# Fitting a nanobody to a Nudix hydrolase domain

The target is a Nudix hydrolase domain-containing protein from the Microgenomates group, and the binder is a nanobody.

Target sequence: MHDTKKVAVCVIFDDFGRILLQRPSDLKNFGEYQMAWYPPTGHVKEGETIEQALVREAYEELNIIIKPVELISEWEQDVPGEIAYWWKCRIIGGEIMDGEEIGEHRYFTLDEAKKIKMWPAEKKFFQKFFWKKTE

Starting nanobody: EVQLAESGGGLVEPGGSLRLSCAASGRTFRDLFMGWGRQAPGKQRELVATISFGGNTDYVDSVKGRFTISRDNAKNTVYLQMNSLKPEDTAVYYCNALRLSAFKLTLLSWGQGTQVTVSS

This is the structural model for those sequences.
């Protein structure tokens, strides 16, 4: 029996309805190939709640302090055995800057997000929760 | 943890085709993204194509429509079909293995490489 690996995902919208996404900086191993954009995220550690993981990952990746607000949905990842927990979060402190792993962060309108590279499971999440007007 | 062996390189005229193969050894092949990169003389190595464990593919723009990556999970093998080859495709081609976890794609290893030369 393998435990399901839990991933915490921070959904942060600004006052204009733009979502905060990030992309890793390590392009030297990939040349011109671009990595997908994704929200602040990471594995939930043993002994950690999902909310604790959200707060820790937002701080580590972007130097922000967030408050988890509500679970949007759990979601199967592209990787077998990973379940993502997509949480609406709010920035309550800190100053956004890229950490060692993150090369770039950016706010995207939801229409802009349709044009950037995303992982397939992530794109399906956006299709269900962000790109449909009734959702 | 993953060992990779490429084959199928060679000399070909412009407009020609080659098919590269990469045999992988390791029990995690089915859980990995596989890919092909290339390094031309004097240049940095670049990733040219990837294929997920579920068969989704991605390519750099310079090879789209000309190169096709595929995998055979039963044989632990990934392929690169290269058509309409150009002199600028000349490079050592490397197979690679990547892990996707928590949205991050991480390089695990490169193979030894196989030379592709496109010349008259």
């Amino acid at each position: 029996m393998h435990d399901t690996k839990k991933v915490a995902v921070c959904v942060i919208f600004d006052d204009f309805g733009r979502i905060l996404l990030q992309r890793p900086s390590d392009l030297k191993n990939f040349g011109e190939y671009q990595m997908a954009w994704y929200p602040p995220t990471g594995h939930v550690k043993e002994g950690e709640t999902i909310e604790q993981a959200l707060v820790r990952e937002a701080y580590e990746e972007l130097n922000i302090i967030i408050k988890p607000v509500e679970l949007i949905s759990e979601w199967e990842q592209d990787v077998p055995g990973e379940i993502a927990y997509w949480w609406k979060c709010r920035i309550i402190g800190g100053e956004i800057m890229d950490g060692e792993e993150i090369g770039e962060h950016r706010y995207f309108t939801l229409d802009e997000a349709k044009k950037i590279k995303m992982w397939p499971a992530e794109k399906k999440f956006f299709q269900k929760f962000f790109w449909k007007k009734t959702e | 943890e993953v060992q990779l062996a490429e084959s199928g390189g060679g000399l070909v005229e412009p407009g020609g085709s080659l098919r590269l193969s990469c045999a992988a050894s390791g029990r995690t092949f089915r859980d990995l993204f596989m890919g092909w990169g290339r390094q031309a003389p004097g240049k940095q190595r670049e990733l040219v194509a990837t294929i997920s464990f579920g068969g989704n593919t991605d390519y750099v723009d310079s090879v789209k429509g000309r190169f096709t990556i595929s995998r055979d999970n039963a044989k632990n093998t990934v392929y690169l079909q290269m058509n309409s080859l150009k002199p600028e495709d000349t490079a050592v081609y490397y197979c690679n293995a990547l892990r996707l976890s928590a949205f991050k794609l991480t390089l695990l290893s490169w193979g030894q490489g196989t030379q592709v030369t496109v010349s008259s």

Residues are numbered sequentially along each chain, not by an antibody scheme. Every structure here, and every gain, loss or tie, is computed rather than measured.

In the starting design, CDR3 runs across the target's strands and neighboring loops. Its Phe103 nestles among target residues including Val9, Tyr38, Trp86 and Trp119, while Ser101 hydrogen-bonds to the target's His43 and Glu82. The binder's Phe33, Leu100 and Leu105 also gather around Trp119. In CDR2, Phe53 lies against the target loop from Asp78 to Pro80, and Asp58 forms a salt bridge with the target's Lys117.

Each variant is built on, and compared with, the best design so far, called the reference.

## Variant 1: F103N

F103N is predicted to bind worse. Asparagine keeps the backbone hydrogen bond to the target's Trp119 and adds hydrogen bonds to Thr41 and Glu122, but gives up the ring's packing against Val7, Val9, Gln77 and Trp86. A small amide probably cannot make up for leaving this largely hydrophobic pocket underfilled. The starting design remains the reference.

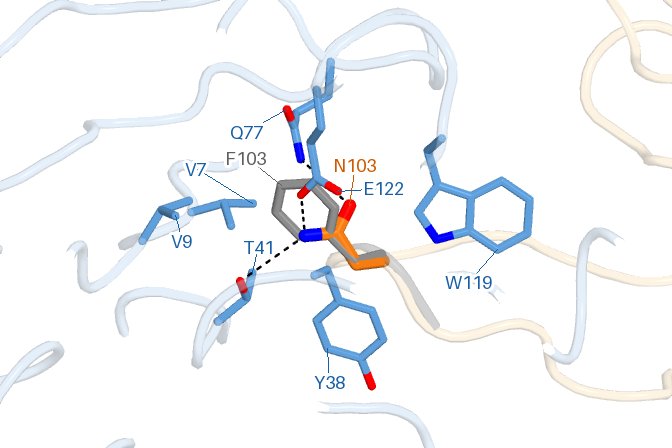
F103N, with the old side chain in gray, the new one in orange, and target residues including Val9, Tyr38 and Trp119 in blue. Dashes in these pictures mark polar contacts in a single prediction; the text follows the consensus of the predictions, so the two can differ.

## Variant 2: F53P and N56D

Together, these CDR2 substitutions are predicted to boost binding. Where Phe53 rested on the target's Asp78, Val79 and Pro80, proline only grazes the first two. Asp56 settles against the target's Pro120, which asparagine hardly reached, and the binder's Phe33 picks up Asp78.

Proline restricts the backbone and may hold the loop in a useful shape, though the two effects cannot be separated here. Both substitutions are carried into the new reference.

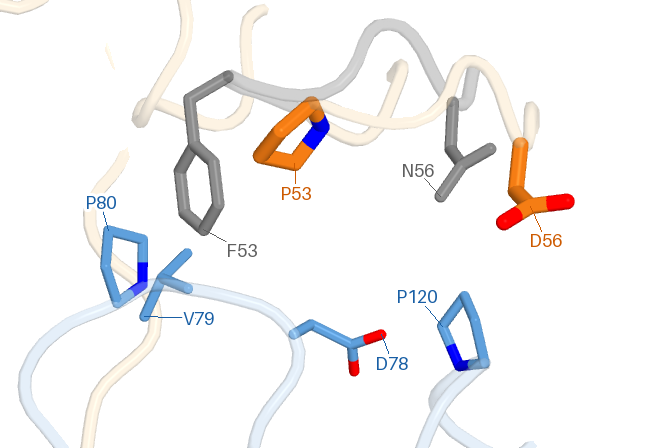
F53P and N56D beside the target's Asp78, Val79, Pro80 and Pro120.

## Variant 3: G54S

Predicted binding is essentially unchanged by G54S. Neither glycine nor serine at this CDR2 position makes a lasting contact with the target. A hydrogen bond appears between the binder's Asp58 and the target's Tyr33, without evident benefit, and Gly54 stays.

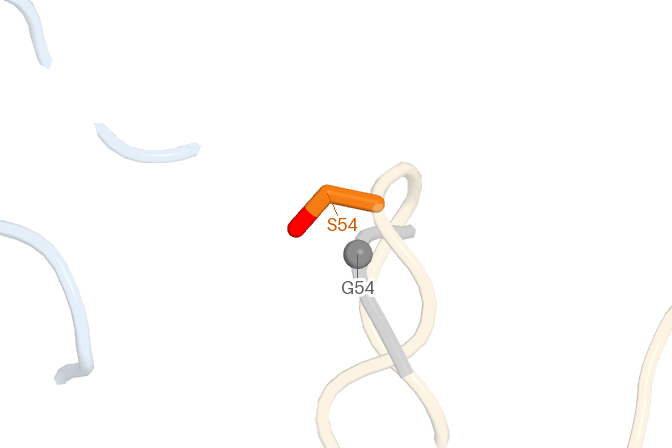
G54S, with no target residue near enough to draw.

## Variant 4: P53L and L100A

This pair is predicted to destabilize the complex severely. Leu53 packs against the target's Val79, which proline only brushed. In CDR3, Ala100 still touches the target's Trp119 but lacks leucine's reach to Asp78, and the binder's Ala102 and Phe103 lose His43 and Val7, respectively.

A looser CDR2, a gap at position 100, or both could be responsible. Neither substitution is kept.

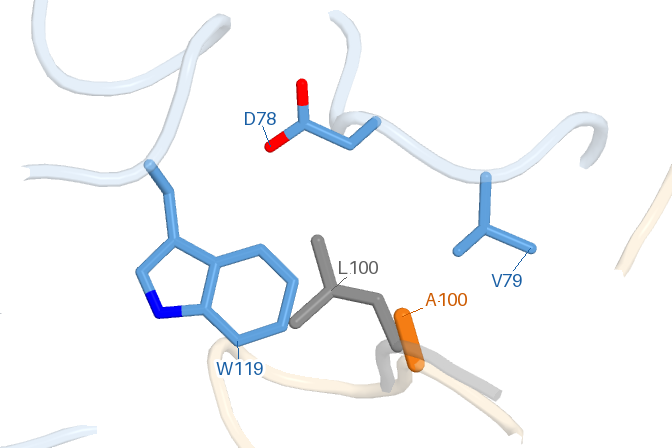
L100A near the target's Asp78, Val79 and Trp119.

## Variant 5: Y59W

The predicted effect of Y59W is neutral. Although it neighbors the salt-bridging Asp58 in CDR2, this position has no persistent target contact with either ring. The extra aromatic surface apparently has nothing to cover, so the reference stands.

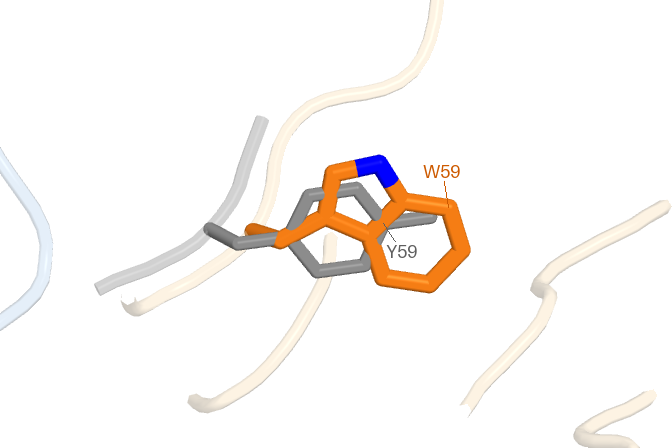
Y59W, with no target residue in close range.

## Variant 6: R99S

R99S is predicted to stabilize the complex. The contacts do not explain why: neither side chain at this CDR3 position steadily engages the target, and the only change is that the binder's Ala102 leaves the target's His43. Removing a long, charged side chain might alter the loop's preferred shape or the binder's electrostatics. Ser99 joins Pro53 and Asp56 in the reference.

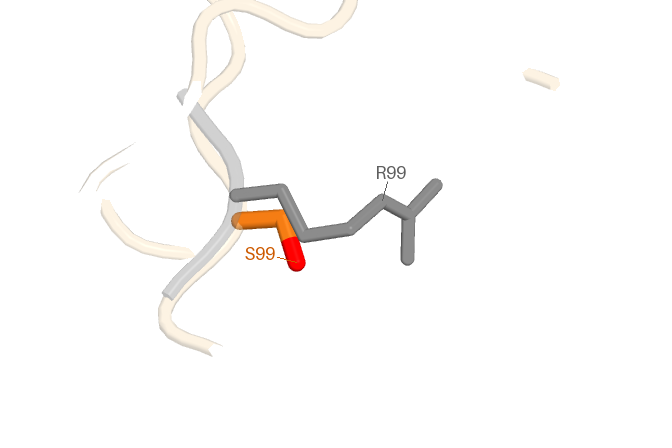
R99S, where no target residue lies close enough to be shown.

## Variant 7: L98R

With L98R, the nanobody is predicted to bind much worse. Leu98 in CDR3 packs against the target's Phe30, and arginine trades this for a hydrogen bond to the backbone of Asn29. The binder's Phe33 and Leu100 also slip off Val79 and Asp78, respectively.

Putting a charge beside an aromatic ring likely costs more in lost packing and desolvation than the new bond repays. Leu98 is retained.

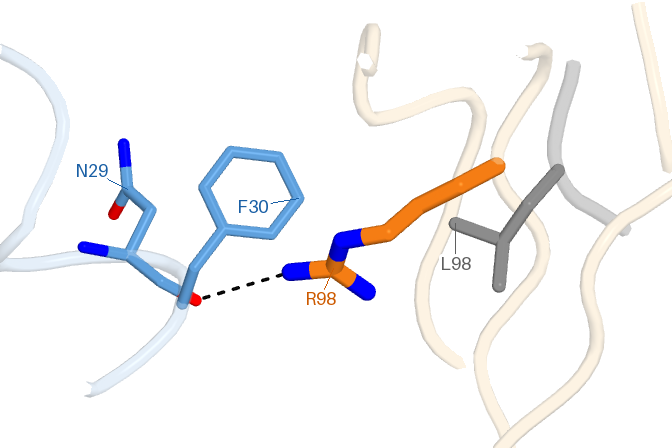
L98R next to the target's Asn29 and Phe30.

## Variant 8: F33I and L105V

The predicted effect of these substitutions is strongly negative. Both smaller side chains still meet the target's Trp119. However, Ile33 in CDR1 exchanges Asp78 and Val79 for the target's Tyr33, and Val105 in CDR3 falls short of Phe30. The framework's Leu47 loses Phe30 too.

Thinner coverage of that ring is a plausible cause, but neither substitution can be blamed individually. The reference is unchanged.

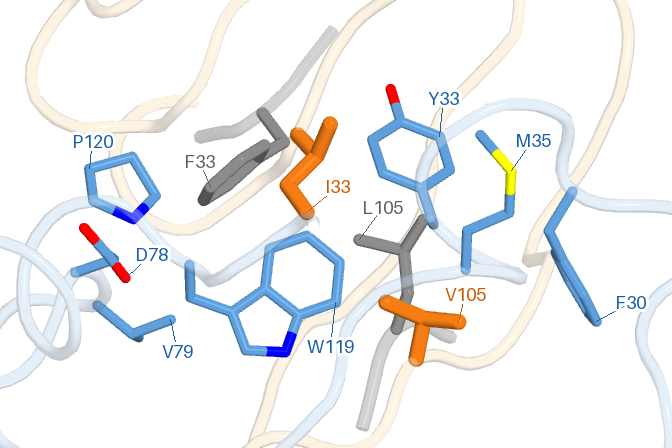
F33I and L105V among target residues including Phe30, Tyr33, Val79 and Trp119.

## Variant 9: D31Y and F33E

These CDR1 substitutions are predicted to diminish binding sharply. Tyr31 touches the target's Pro80 just as aspartate did. Glu33 only skims Gln34, Lys117 and Trp119, where phenylalanine packed against Asp78, Val79 and Trp119. The whole binder shifts, and its Thr50 and Asp56 part from the target's Tyr33 and Pro120.

A carboxylate on this mostly nonpolar patch is the likelier problem, although it is not tested alone. Both are discarded.

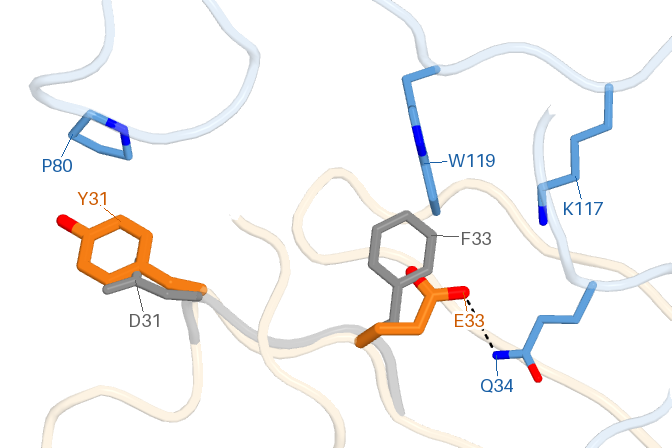
D31Y and F33E near the target's Gln34, Pro80, Lys117 and Trp119, with the old binder overlaid on the new pose.

## Variant 10: D58Y and A102N

This variant is predicted to bind far worse. Tyr58 forfeits aspartate's salt bridge with the target's Lys117 and its packing on Tyr33, making only glancing contact with Glu32 and Met35. Asn102 leaves the target's Val7 and hydrogen-bonds to Thr41 and the Gly42 backbone.

Those new bonds do not rescue the design, which may suffer from the missing charge pair, crowding at position 102, or both. The reference keeps Asp58 and Ala102.

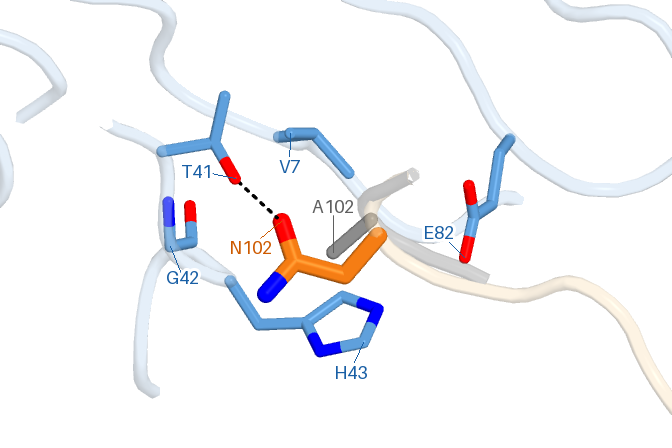
A102N beside the target's Val7, Thr41, Gly42, His43 and Glu82.

## Variant 11: F33M and S101L

Predicted binding holds about level with this pair. Met33 keeps the target's Trp119 while releasing Asp78 and Val79. Leu101 packs against the target's Glu82 in place of serine's hydrogen bonds to Glu82 and His43.

Flexible, nonpolar methionine may be an adequate substitute for the ring, though opposing effects could also be cancelling. Neither change is adopted.

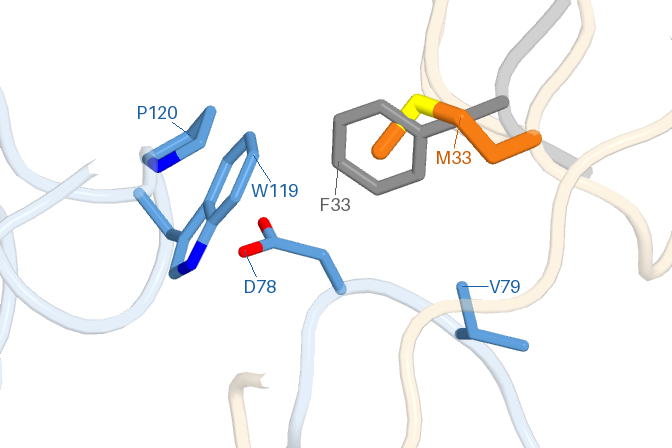
F33M with the target's Asp78, Val79, Trp119 and Pro120.

## Variant 12: L100V and S101L

This CDR3 pair is predicted neither to boost nor to diminish binding appreciably. Val100 holds on to the target's Trp119 but loses Asp78. Leu101 again gives up serine's hydrogen bonds, this time leaning on the target's Val79.

Two ties involving S101L suggest that those bonds are replaceable, perhaps by nonpolar packing. The reference stays as it is.

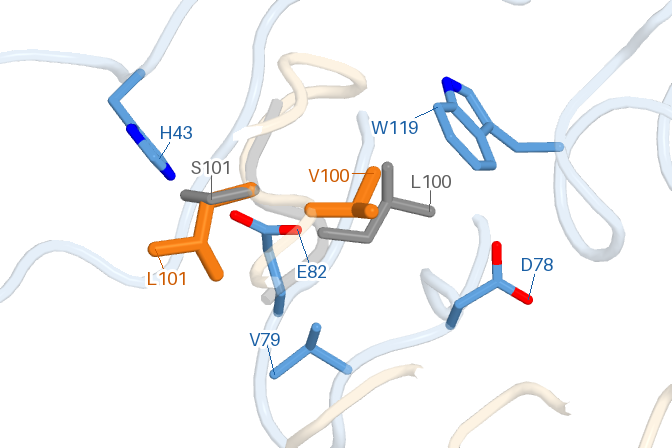
L100V and S101L near the target's His43, Asp78, Val79, Glu82 and Trp119.

## Variant 13: F33W

F33W is predicted to destabilize the complex. Like phenylalanine, tryptophan packs against the target's Asp78 and Trp119, but it touches Pro120 instead of Val79. Since methionine also loses Val79 in a variant that ties, the indole's bulk or shape seems a better explanation than that one contact. Phe33 remains.

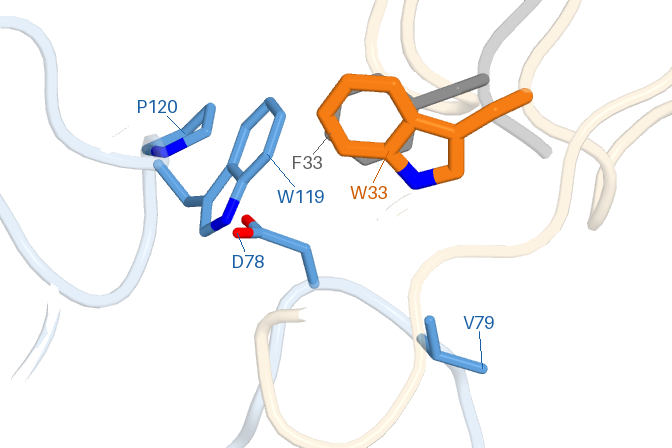
F33W against the target's Asp78, Val79, Trp119 and Pro120.

## Variant 14: A102I

A102I is predicted to diminish binding greatly. Isoleucine preserves alanine's contact with the target's Val7 and its backbone hydrogen bond to Glu82, and adds packing on Gly42 and His43. Next door, however, the binder's Phe103 loses Trp86 and Glu122.

The branched side chain seems to unseat its neighbor, and a tight space would also fit the result with Asn102. Alanine stays.

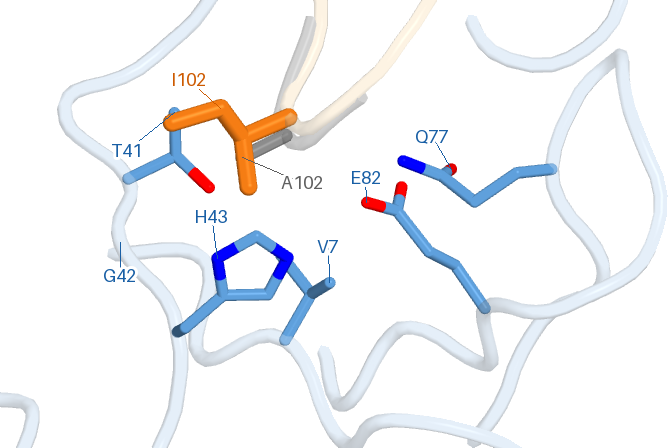
A102I surrounded by target residues including Val7, Gly42, His43 and Glu82.

## Variant 15: P53S

The predicted effect of P53S is negative. Serine hydrogen-bonds to the backbone of the target's Asp78, which proline only grazed, while the binder's Leu105 loses Phe30. Phenylalanine, leucine and serine all engage this target loop more than proline does, yet all appear in poorer designs, suggesting that proline's value lies in shaping CDR2. Pro53 is kept.

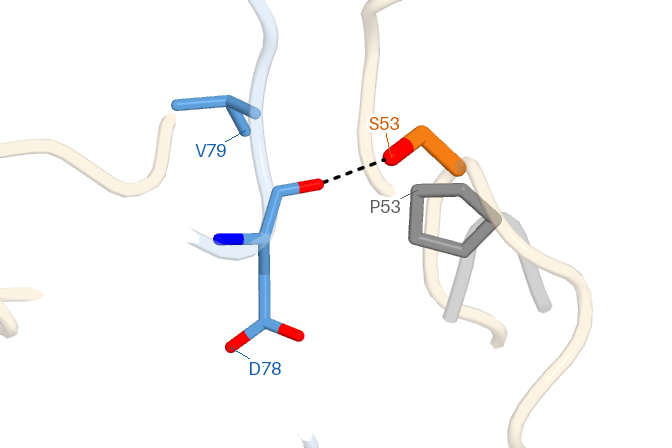
P53S beside the target's Asp78 and Val79.

## What this target wants

The best design is variant 6, carrying F53P, N56D and R99S. It is predicted to bind far better than the starting nanobody, with moderate confidence in the modelled interface.

Final nanobody: EVQLAESGGGLVEPGGSLRLSCAASGRTFRDLFMGWGRQAPGKQRELVATISPGGDTDYVDSVKGRFTISRDNAKNTVYLQMNSLKPEDTAVYYCNALSLSAFKLTLLSWGQGTQVTVSS

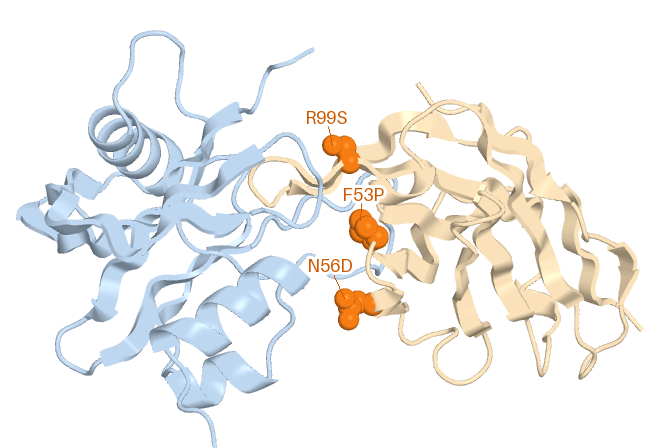
The final complex, with the target in pale blue, the binder in pale orange, and side chains that differ from the start as orange spheres.

The predictions favor a large hydrophobic side chain at binder position 103, filling the pocket lined by the target's Val9, Tyr38, Trp86 and Trp119, with a small alanine beside it at 102. They also favor nonpolar coverage of the target's Trp119 and Phe30, supplied by Phe33, Leu98, Leu100 and Leu105. Position 33 appears to suit phenylalanine or possibly methionine.

In CDR2, the preferred combination is Pro53 with Asp56, and the Asp58 salt bridge to the target's Lys117 looks worth keeping, though it is never removed alone. Serine is favored over arginine at 99, while positions 54, 59 and 101 tolerate the changes tried.

The models argue against extra bulk at 33 or 102, charges on the aromatic patches, and trading hydrophobic packing for hydrogen bonds at 98 or 103.